The target is an MBL fold hydrolase from Archaeoglobales.

Target sequence: MRVIVVYDNEALEGYKAGWGFSCYIETETRILFDTGWDGNVLLHNLKKAEIDSFDYIMLSHSHWDHIGGLNHVIDRTDCVILPKSFSENLKREIAKKAEVLEVNNATKITDNFYTTGDLNGEQSAIFKSRKGLIVITGCAHPGLDRIIYKAKEFGKIHAILGGFHNFSRIDTLSNYLAIPCHCTSKKREILKFKNSRVCAVGSVFEF

Starting binder sequence: QLRRYDEELEEIEQKIRRLFQRVDPSLFEKPGDDDDAAMAFIKFSEADLEEMRQLAEEKREVQRKRDEAEEELRR

Here is the predicted structure of the unmutated complex.
């Protein structure tokens, strides 16, 4: 499987940076995870990465820097996966343009693709790879420990990628391939671990 | 100094929320309602889009400075 970062606070040459997060996951299923905020920036980065459509758009949580690009890309997907706790108004507006899959509990979505379910308004993605589980999170507002605990229901974690927010127990991340993105306040400290990787728009991770 | 940056970040968030509410109040069903539908589906004029870009860039800059200051305190 392959993960391509398409929206982040940092960018490789030829890509555009901005406040927000999105990544594209290519396995047997194609998923866009979150959308950043500026849909024009998102479209630029998707075009640069040669990504044109998705089987799913998965929304982690309903903050402007994660769902703001949705309107620019919603016609490129068959289905939007969102936490059950999203507002009825938002679900109604999405449902006008795409199929909606609401998630509440931790569950399997397709082969090798799982969700933590709705953890106080945020879901994280879990992908099964040959190396173990790949956990992708928006900002980890429920707490990265809680996300890790829930993901372990599906197997052994190999990598954790996304926004970790103000997660402070970073020494526990030394057991995983940590890829701190976007809102991660301790990003530079995490990147001192040998088993970490830099996150930027255009970064590609193979699992 | 970290507290100062945290206050700036909160001020920027409040400005963003007010911008969304000003640009398309029809996406808010009630005062105090969650503005997530507005966040996903709002259409900015060019002037409002530029204001939003400035706020988002300001947030990115303040967050970067905060993270650098926090790292320096841990050295």
């Amino acid at each position: 499987m392959r993960v391509i970062v398409v929206y982040d606070n940092e960018a490789l040459e030829g890509y555009k940076a901005g406040w927000g997060f999105s990544c594209y996951i290519e396995t047997e299923t194609r998923i866009l995870f979150d959308t950043g905020w500026d849909g024009n920036v998102l479209l630029h980065n998707l075009k640069k990465a040669e990504i044109d459509s998705f089987d799913y758009i998965m929304l982690s949580h309903s903050h402007w820097d994660h769902i703001g690009g949705l309107n620019h890309v919603i016609d490129r997907t068959d289905c939007v996966i969102l936490p059950k706790s999203f507002s009825e108004n938002l679900k109604r507006e999405i449902a006008k343009k795409a199929e909606v899959l609401e998630v509440n509990n931790a569950t399997k979505i397709t082969d090798n693709f799982y969700t933590t379910g709705d953890l106080n308004g945020e879901q994280s993605a879990i992908f099964k790879s040959r190396k173990g589980l790949i956990v992708i999170t928006g900002c980890a507002h429920p707490g990265l420990d809680r996300i890790i605990y829930k993901a372990k229901e599906f197997g052994k974690i190999h990598a954790i990628l996304g926004g970790f927010h103000n997660f402070s127990r970073i020494d526990t991340l030394s057991n995983y391939l940590a890829i701190p993105c976007h809102c991660t306040s301790k990003k530079r400290e995490i990147l001192k671990f040998k088993n970490s990787r830099v996150c930027a728009v255009g970064s590609v991770f193979e699992f | 100094q970290l507290r100062r940056y945290d206050e700036e970040l909160e001020e920027i968030e409040q400005k963003i929320r007010r911008l969304f509410q000003r640009v398309d109040p029809s996406l808010f069903e009630k005062p105090g309602d969650d503005d997530d539908a507005a966040m996903a589906f709002i259409k900015f004029s060019e002037a409002d889009l530029e204001e939003m870009r400035q706020l988002a860039e300001e947030k990115r800059e303040v967050q970067r400075k905060r993270d650098e200051a926090e790292e320096e305190l841990r050295r």

Every structure and every change in binding described here is computed by a model, not measured.

## Design 1: position 16

Does binding rise after Ile16Asn is made in the starting binder, our initial reference?

Prediction: No, it is expected to fall sharply. Ile16, in the binder's first helix, rests against target Trp64. With asparagine there, the model cannot place the binder reliably. A small polar amide is probably a poor substitute for a branched hydrocarbon beside the tryptophan ring.

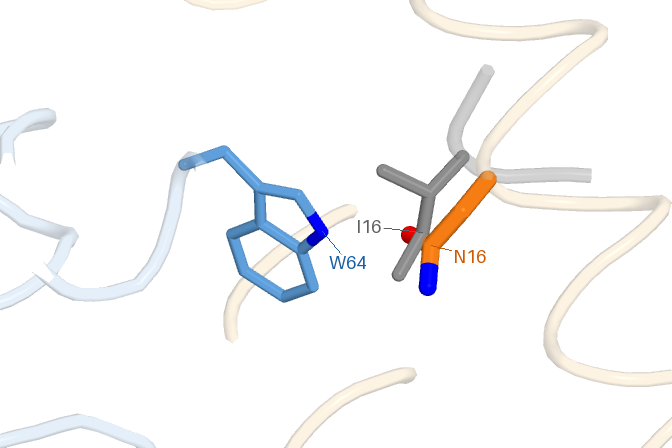
Ile16Asn beside target Trp64, with the old side chain in gray, the new one in orange and the target in blue. The close-ups each come from a single predicted structure, whose polar contacts are dashed; some don't hold up in repeat predictions, and the text doesn't count them.

## Design 2: positions 13 and 52

What would you expect from Glu13Thr+Met52Tyr?

Prediction: Expect much weaker binding. In the reference, Glu13 of the first helix hydrogen-bonds to target Trp64, while Met52 of the third lies against target Trp37 and Trp64. The variant has no dependable bound arrangement. Threonine may be too short for the hydrogen bond, or tyrosine too bulky beside the tryptophans.

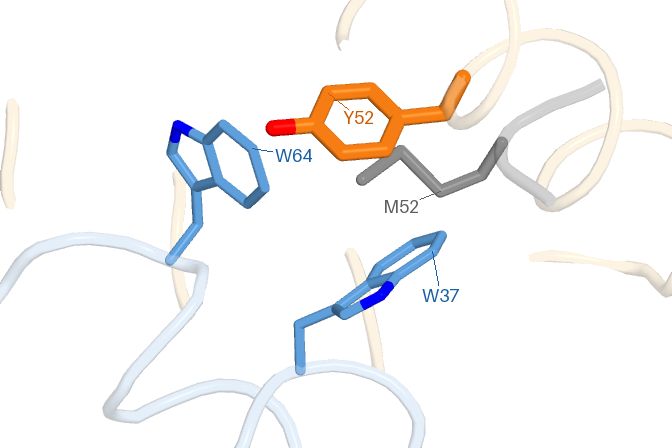
Met52Tyr with target Trp37 and Trp64.

## Design 3: positions 39 and 41

How does binding shift, if at all, with Met39Leu+Phe41Pro?

Prediction: It shifts far downward in the model, which finds no convincing placement. Both positions lie in the second helix, where Met39 meets target His63, Trp64 and Ile67, and Phe41 covers target Asn71, Leu90, Glu93, Ile94 and Lys97. Proline disrupts helices and is a natural suspect, but neither replacement is tested alone.

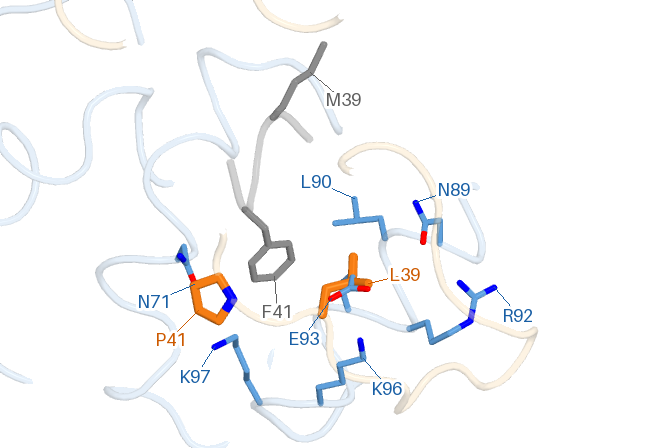
Met39Leu+Phe41Pro laid onto the earlier design's pose, with target residues including Asn71, Leu90, Glu93 and Lys97.

## Design 4: positions 52 and 70

Would Met52Phe+Glu70Gln hurt how the binder sticks to the target?

Prediction: Yes, it is predicted to hurt badly. Phe52 still touches target Trp37 and Trp64, but the binder sits differently. Farther along the third helix, neutral Gln70 gives up the glutamate's salt bridge to target Lys186 and finds no lasting partner. The rigid ring, the lost charge or both could be responsible.

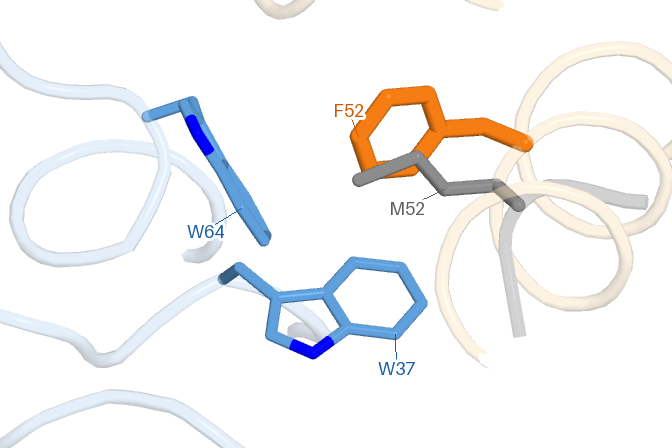
Met52Phe with target Trp37 and Trp64.

## Design 5: positions 59 and 60

True or false: Lys59Arg+Arg60Phe weakens binding.

Prediction: True, modelled binding becomes much weaker. In the third helix, Lys59 lies along target Trp19 and Trp64, whereas Arg59 only grazes Trp64. Phe60 keeps contact with target Trp19 but cannot reproduce the arginine's hydrogen bond to the backbone of target Asn9. Binder Glu13 and Phe20 also lose their contacts with Trp64. New hydrogen bonds to target Ser62 and Ser87 apparently do not compensate.

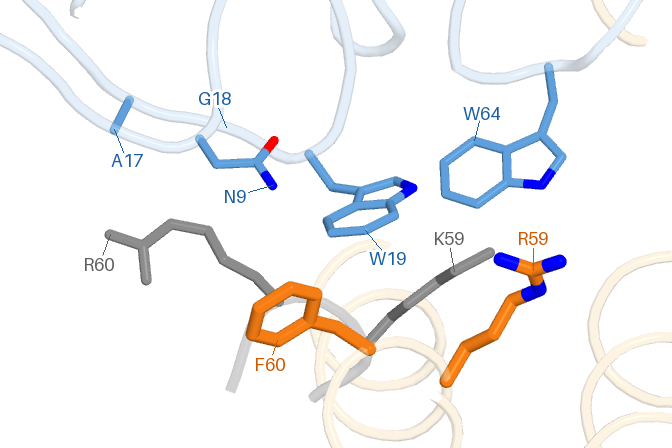
Lys59Arg+Arg60Phe with target Asn9, Ala17, Gly18, Trp19 and Trp64.

## Design 6: position 13

What is the expected affinity change for Glu13Arg?

Prediction: A large decrease is expected. Glutamate accepts a hydrogen bond from target Trp64, while arginine, a donor, makes no stable contact with the target. Binder Met39 also leaves target His63, and binder Ala56 leaves target Trp37. Together with the threonine variant, this suggests that position 13 needs an acceptor with enough reach.

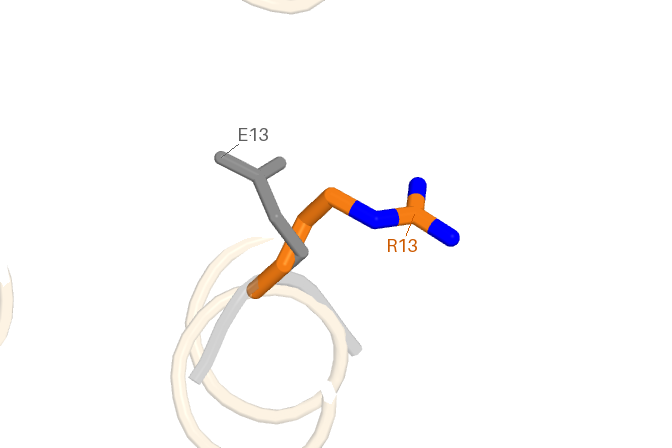
Glu13Arg with the old binder laid onto the new pose and no target residue near enough to be drawn.

## Design 7: positions 41 and 74

Does binding rise after Phe41Leu+Arg74Ser?

Prediction: No, computed binding stays about flat, and the reference is kept. The binder shifts, so that Leu41 meets target Trp37 and Gly68 instead of the patch around target Leu90. Binder Asp35 gains hydrogen bonds to target Ser62 and Ser87.

Near the end of the third helix, Ser74 only brushes target Lys192. It loses the arginine's salt bridge to target Glu189, but also escapes the like charge of target Lys186. Gains and losses may roughly cancel.

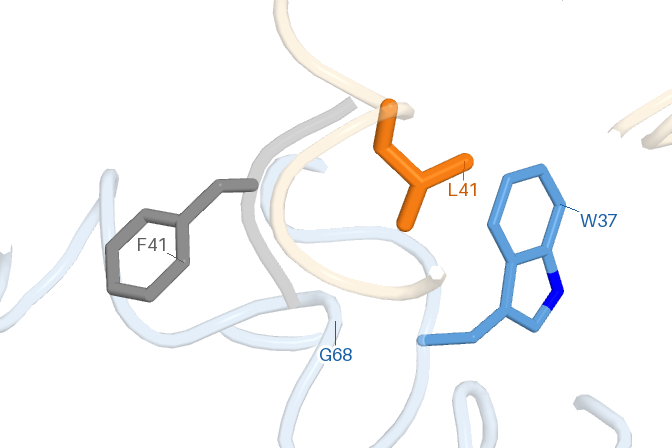
Phe41Leu with target Trp37 and Gly68, the old binder laid onto the new pose.

## Design 8: positions 37 and 59

What would you expect from Ala37Glu+Lys59Trp?

Prediction: Expect far weaker binding, with no trustworthy model of the complex. Binder Ala37, in the second helix, sits against target Asn89 and Leu90, where a larger, charged side chain may fit poorly. Tryptophan at 59 could also crowd target Trp19 and Trp64, which the slender lysine touches. The two effects cannot be separated.

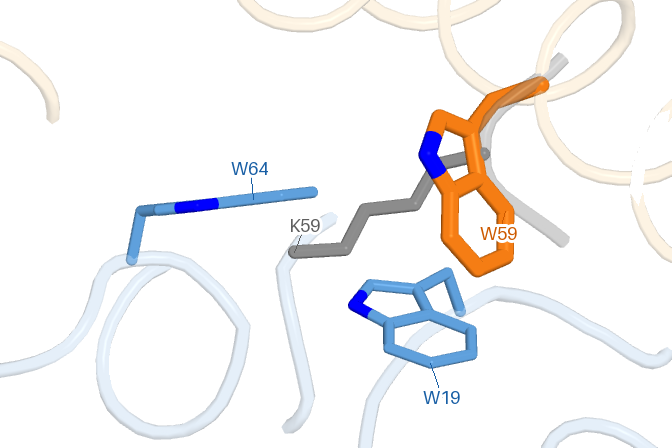
Lys59Trp with target Trp19 and Trp64.

## Design 9: position 53

How does binding shift with Arg53Gln?

Prediction: It shifts steeply downward in the calculation. Arg53, in the third helix, both leans on target Trp37 and forms a salt bridge with target Asp38. Glutamine loses the bridge and hardly reaches the ring. This spot seems to call for length and positive charge together.

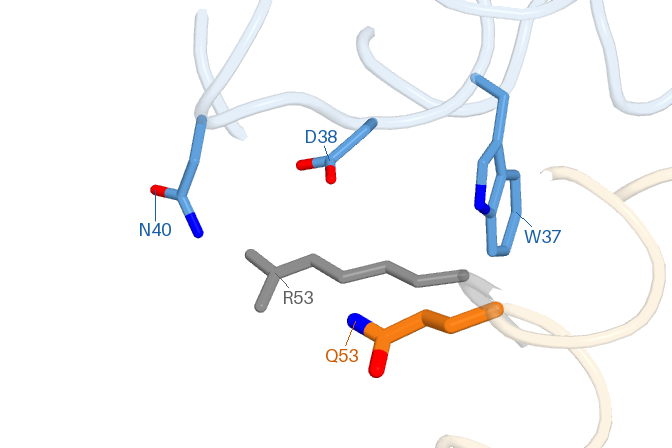
Arg53Gln with target Trp37, Asp38 and Asn40.

## Design 10: positions 59 and 68

Would Lys59Gly+Glu68Lys hurt binding?

Prediction: Yes, severe harm is predicted, and the binder's position becomes uncertain. Glycine removes the side chain that contacts target Trp19 and Trp64, and tends to loosen a helix. In the same helix, Glu68 pairs with target Arg188, which a lysine would probably repel. Either replacement could account for the loss.

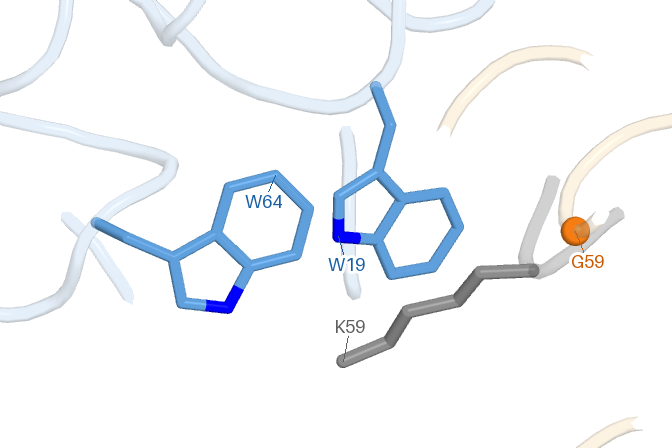
Lys59Gly with target Trp19 and Trp64.

## Design 11: position 67

True or false: Asp67Leu weakens binding.

Prediction: False, predicted binding becomes plainly stronger, and this design is the new reference. Binder Asp67, in the third helix, touches target Ser185 without forming a salt bridge. Leucine instead rests against target Arg188. It favors helices more than aspartate does and costs less to shield from water, either of which may help.

The binder also shifts. Its Asp34 reaches target His63 and its Asp35 hydrogen-bonds to target Ser62, while its Leu27 and Ala37 leave target Asn89. Some of the gain may therefore arise far from the replacement.

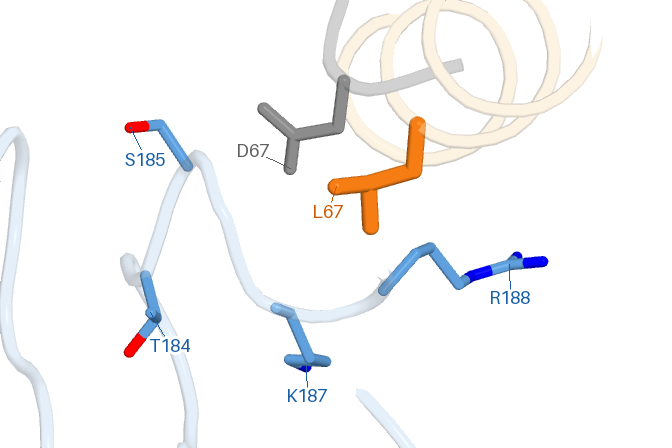
Asp67Leu with target Thr184, Ser185, Lys187 and Arg188.

## Design 12: position 38

What is the expected affinity change for Ala38Ser, added to the reference carrying Leu67?

Prediction: None to speak of is expected, so serine is not kept. Binder Ala38, in the second helix, touches target Ile67. Serine preserves that contact and adds a hydrogen bond to the backbone of target Ser62, while binder Asp34 loses target His63 and binder Ile42 loses target Asn71. A new hydrogen bond need not bring a net gain.

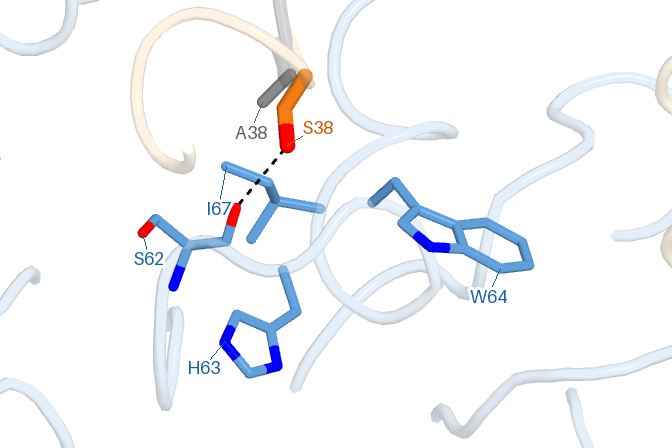
Ala38Ser with target Ser62, His63, Trp64 and Ile67.

## Design 13: positions 53 and 59

Does binding rise after Arg53Asn+Lys59Phe?

Prediction: No, it is predicted to fall a long way. Asn53 hydrogen-bonds to target Trp37 but lacks the salt bridge to target Asp38. Phe59 touches target Trp19, as lysine does. The binder moves, losing its hydrogen bonds from Glu13 to target Trp64 and from Asp35 to target Ser62. The result echoes Arg53Gln, although the phenylalanine may contribute too.

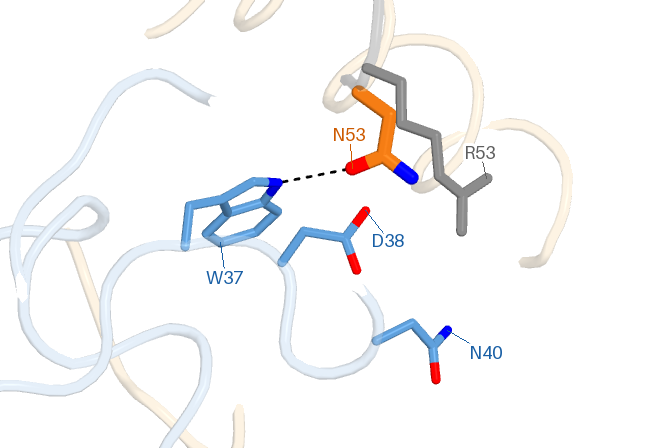
Arg53Asn with target Trp37, Asp38 and Asn40.

## Design 14: positions 20 and 41

What would you expect from Phe20Asp+Phe41Val?

Prediction: Expect much weaker binding, without a reliable placement. Phe20, in the first helix, adjoins target Trp64, and in the current reference Phe41 nestles against target Trp37, Trp64 and Gly68. Aspartate would bring charge into this aromatic cluster, while valine is shorter and less suited to a helix. Both are plausible causes.

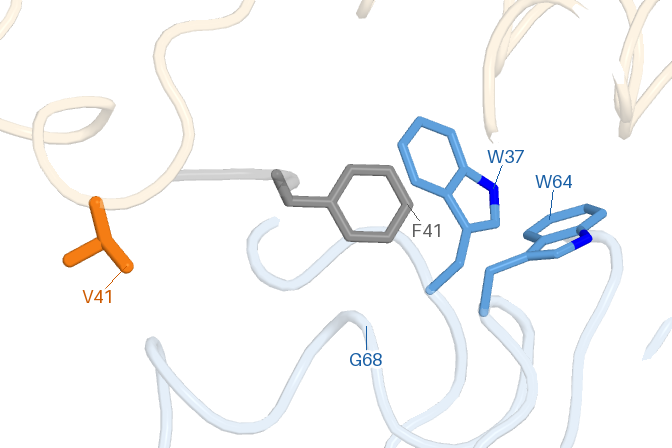
Phe41Val laid onto the earlier design's pose, with target Trp37, Trp64 and Gly68.

## Design 15: position 56

How does binding shift with Ala56Gly?

Prediction: Modelled binding shifts strongly downward. The methyl group of Ala56, in the third helix, fits against target Trp37. Glycine makes only glancing contact with target Trp19 and Trp37, and binder Phe41 loses Trp37 as well. Removing the methyl probably leaves a gap and makes the helix more flexible.

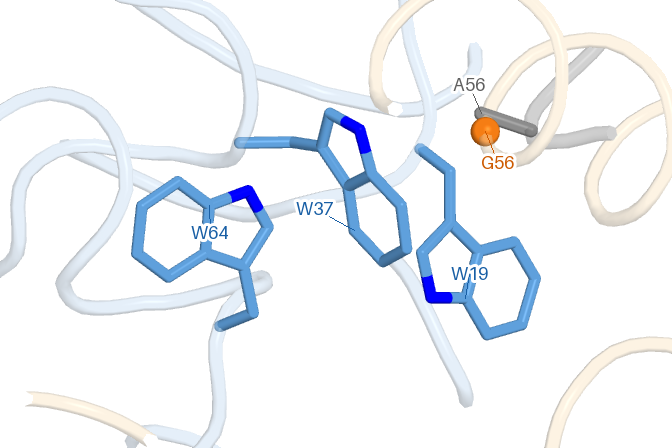
Ala56Gly with target Trp19, Trp37 and Trp64.

## Design 16: position 59

Would Lys59Met hurt binding?

Prediction: No, it likely has no real effect, and the reference retains lysine. Methionine keeps the contact with target Trp19 and adds one with target Trp64. Its tolerance suggests that a long, flexible chain matters more here than charge. Arginine, tryptophan, glycine and phenylalanine all fare poorly at this position, but each comes with another replacement.

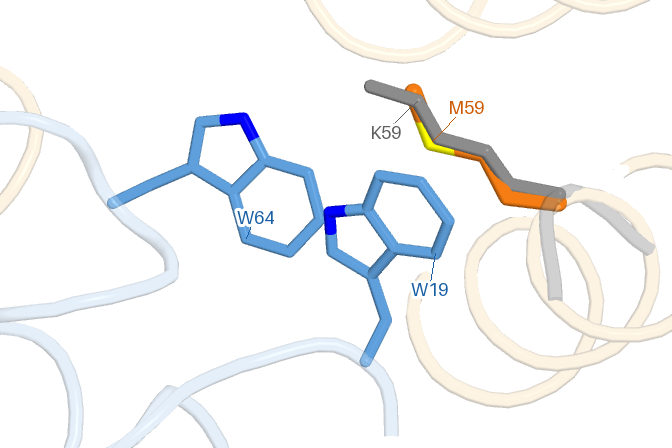
Lys59Met with target Trp19 and Trp64.

## Design 17: positions 38 and 41

True or false: Ala38Tyr+Phe41Leu weakens binding.

Prediction: False, computed binding is clearly stronger, and this design becomes the reference. Where alanine touches only target Ile67, Tyr38 spreads across target Ile67, Leu70, Asn71 and Leu90. Leu41 maintains the phenylalanine's contacts with target Trp37 and Trp64, and binder Ala37 and Ala56 now reach Trp64 too.

The tyrosine ring appears to cover a largely nonpolar patch that alanine and serine are too small to fill. Leucine may make room for it, so the credit belongs to the pair.

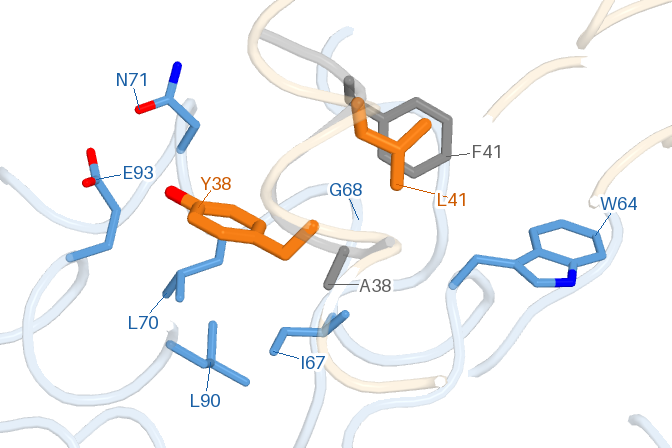
Ala38Tyr+Phe41Leu with target residues including Trp64, Ile67, Leu70, Asn71 and Leu90.

## Design 18: position 41

What is the expected affinity change for Leu41Asn?

Prediction: A large decrease is expected, and the model no longer settles on a bound arrangement. Leu41 lies against target Trp37 and Trp64. Asparagine is similar in size but polar, which suggests that this site needs a nonpolar side chain. Leucine stays.

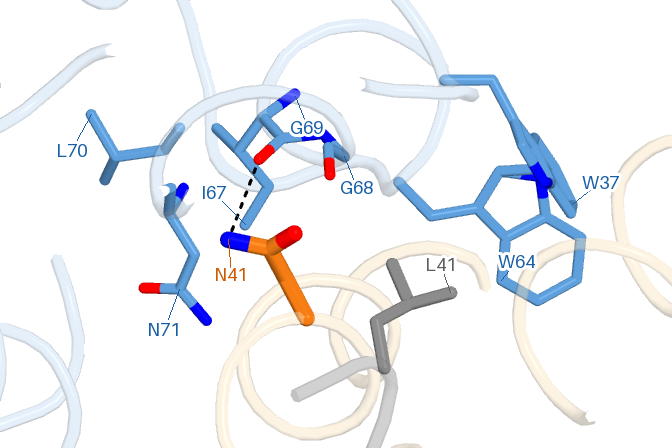
Leu41Asn with target residues including Trp37, Trp64, Ile67 and Gly68.

## What the predictions favor

The best design overall is design 17, which carries Ala38Tyr+Phe41Leu+Asp67Leu. It is predicted to bind far better than the starting binder, with a confidently modelled interface.

Final binder sequence: QLRRYDEELEEIEQKIRRLFQRVDPSLFEKPGDDDDAYMALIKFSEADLEEMRQLAEEKREVQRKRLEAEEELRR

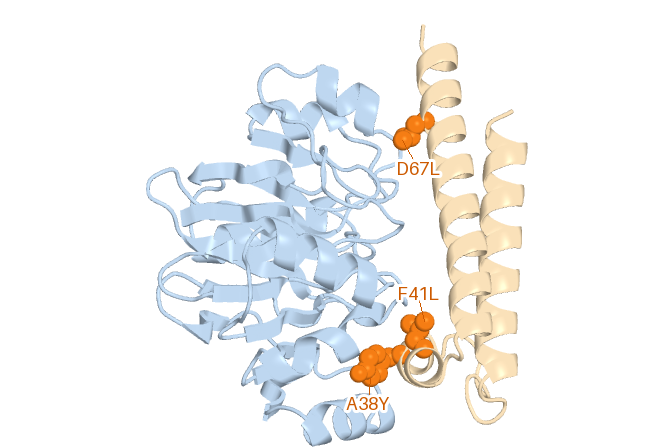
The whole final complex, with the target in pale blue, the binder in pale orange and the side chains that differ from the start as orange spheres.

The predictions favor close nonpolar contact around target Trp37 and Trp64, supplied by binder Ile16, Phe20, Leu41, Met52 and Ala56. Position 41 accommodates leucine or phenylalanine, and Tyr38, paired with Leu41, extends the interface over target Ile67, Leu70 and Leu90. Beside target Trp19, position 59 accepts lysine or methionine. Near target Ser185 and Arg188, position 67 does better with leucine than with aspartate.

Around this core, the model favors well-matched polar partners: binder Glu13 as an acceptor for target Trp64, and binder Arg53 as a long positive side chain for target Asp38. The best design also retains binder Arg60 at the backbone of target Asn9, uses binder Asp34 and Asp35 at target His63 and Ser62, and pairs binder Glu70, Glu71 and Arg74 with target Lys186, Arg188 and Glu189, respectively. None of these further contacts is tested in isolation.

The clearest things to avoid are asparagine at binder positions 16 and 41, arginine at 13, a neutral amide at 53 and glycine at 56. Aromatic rings at 52 and 59, aspartate at 20, and proline or valine at 41 also look unfavorable, though that evidence comes only from paired replacements.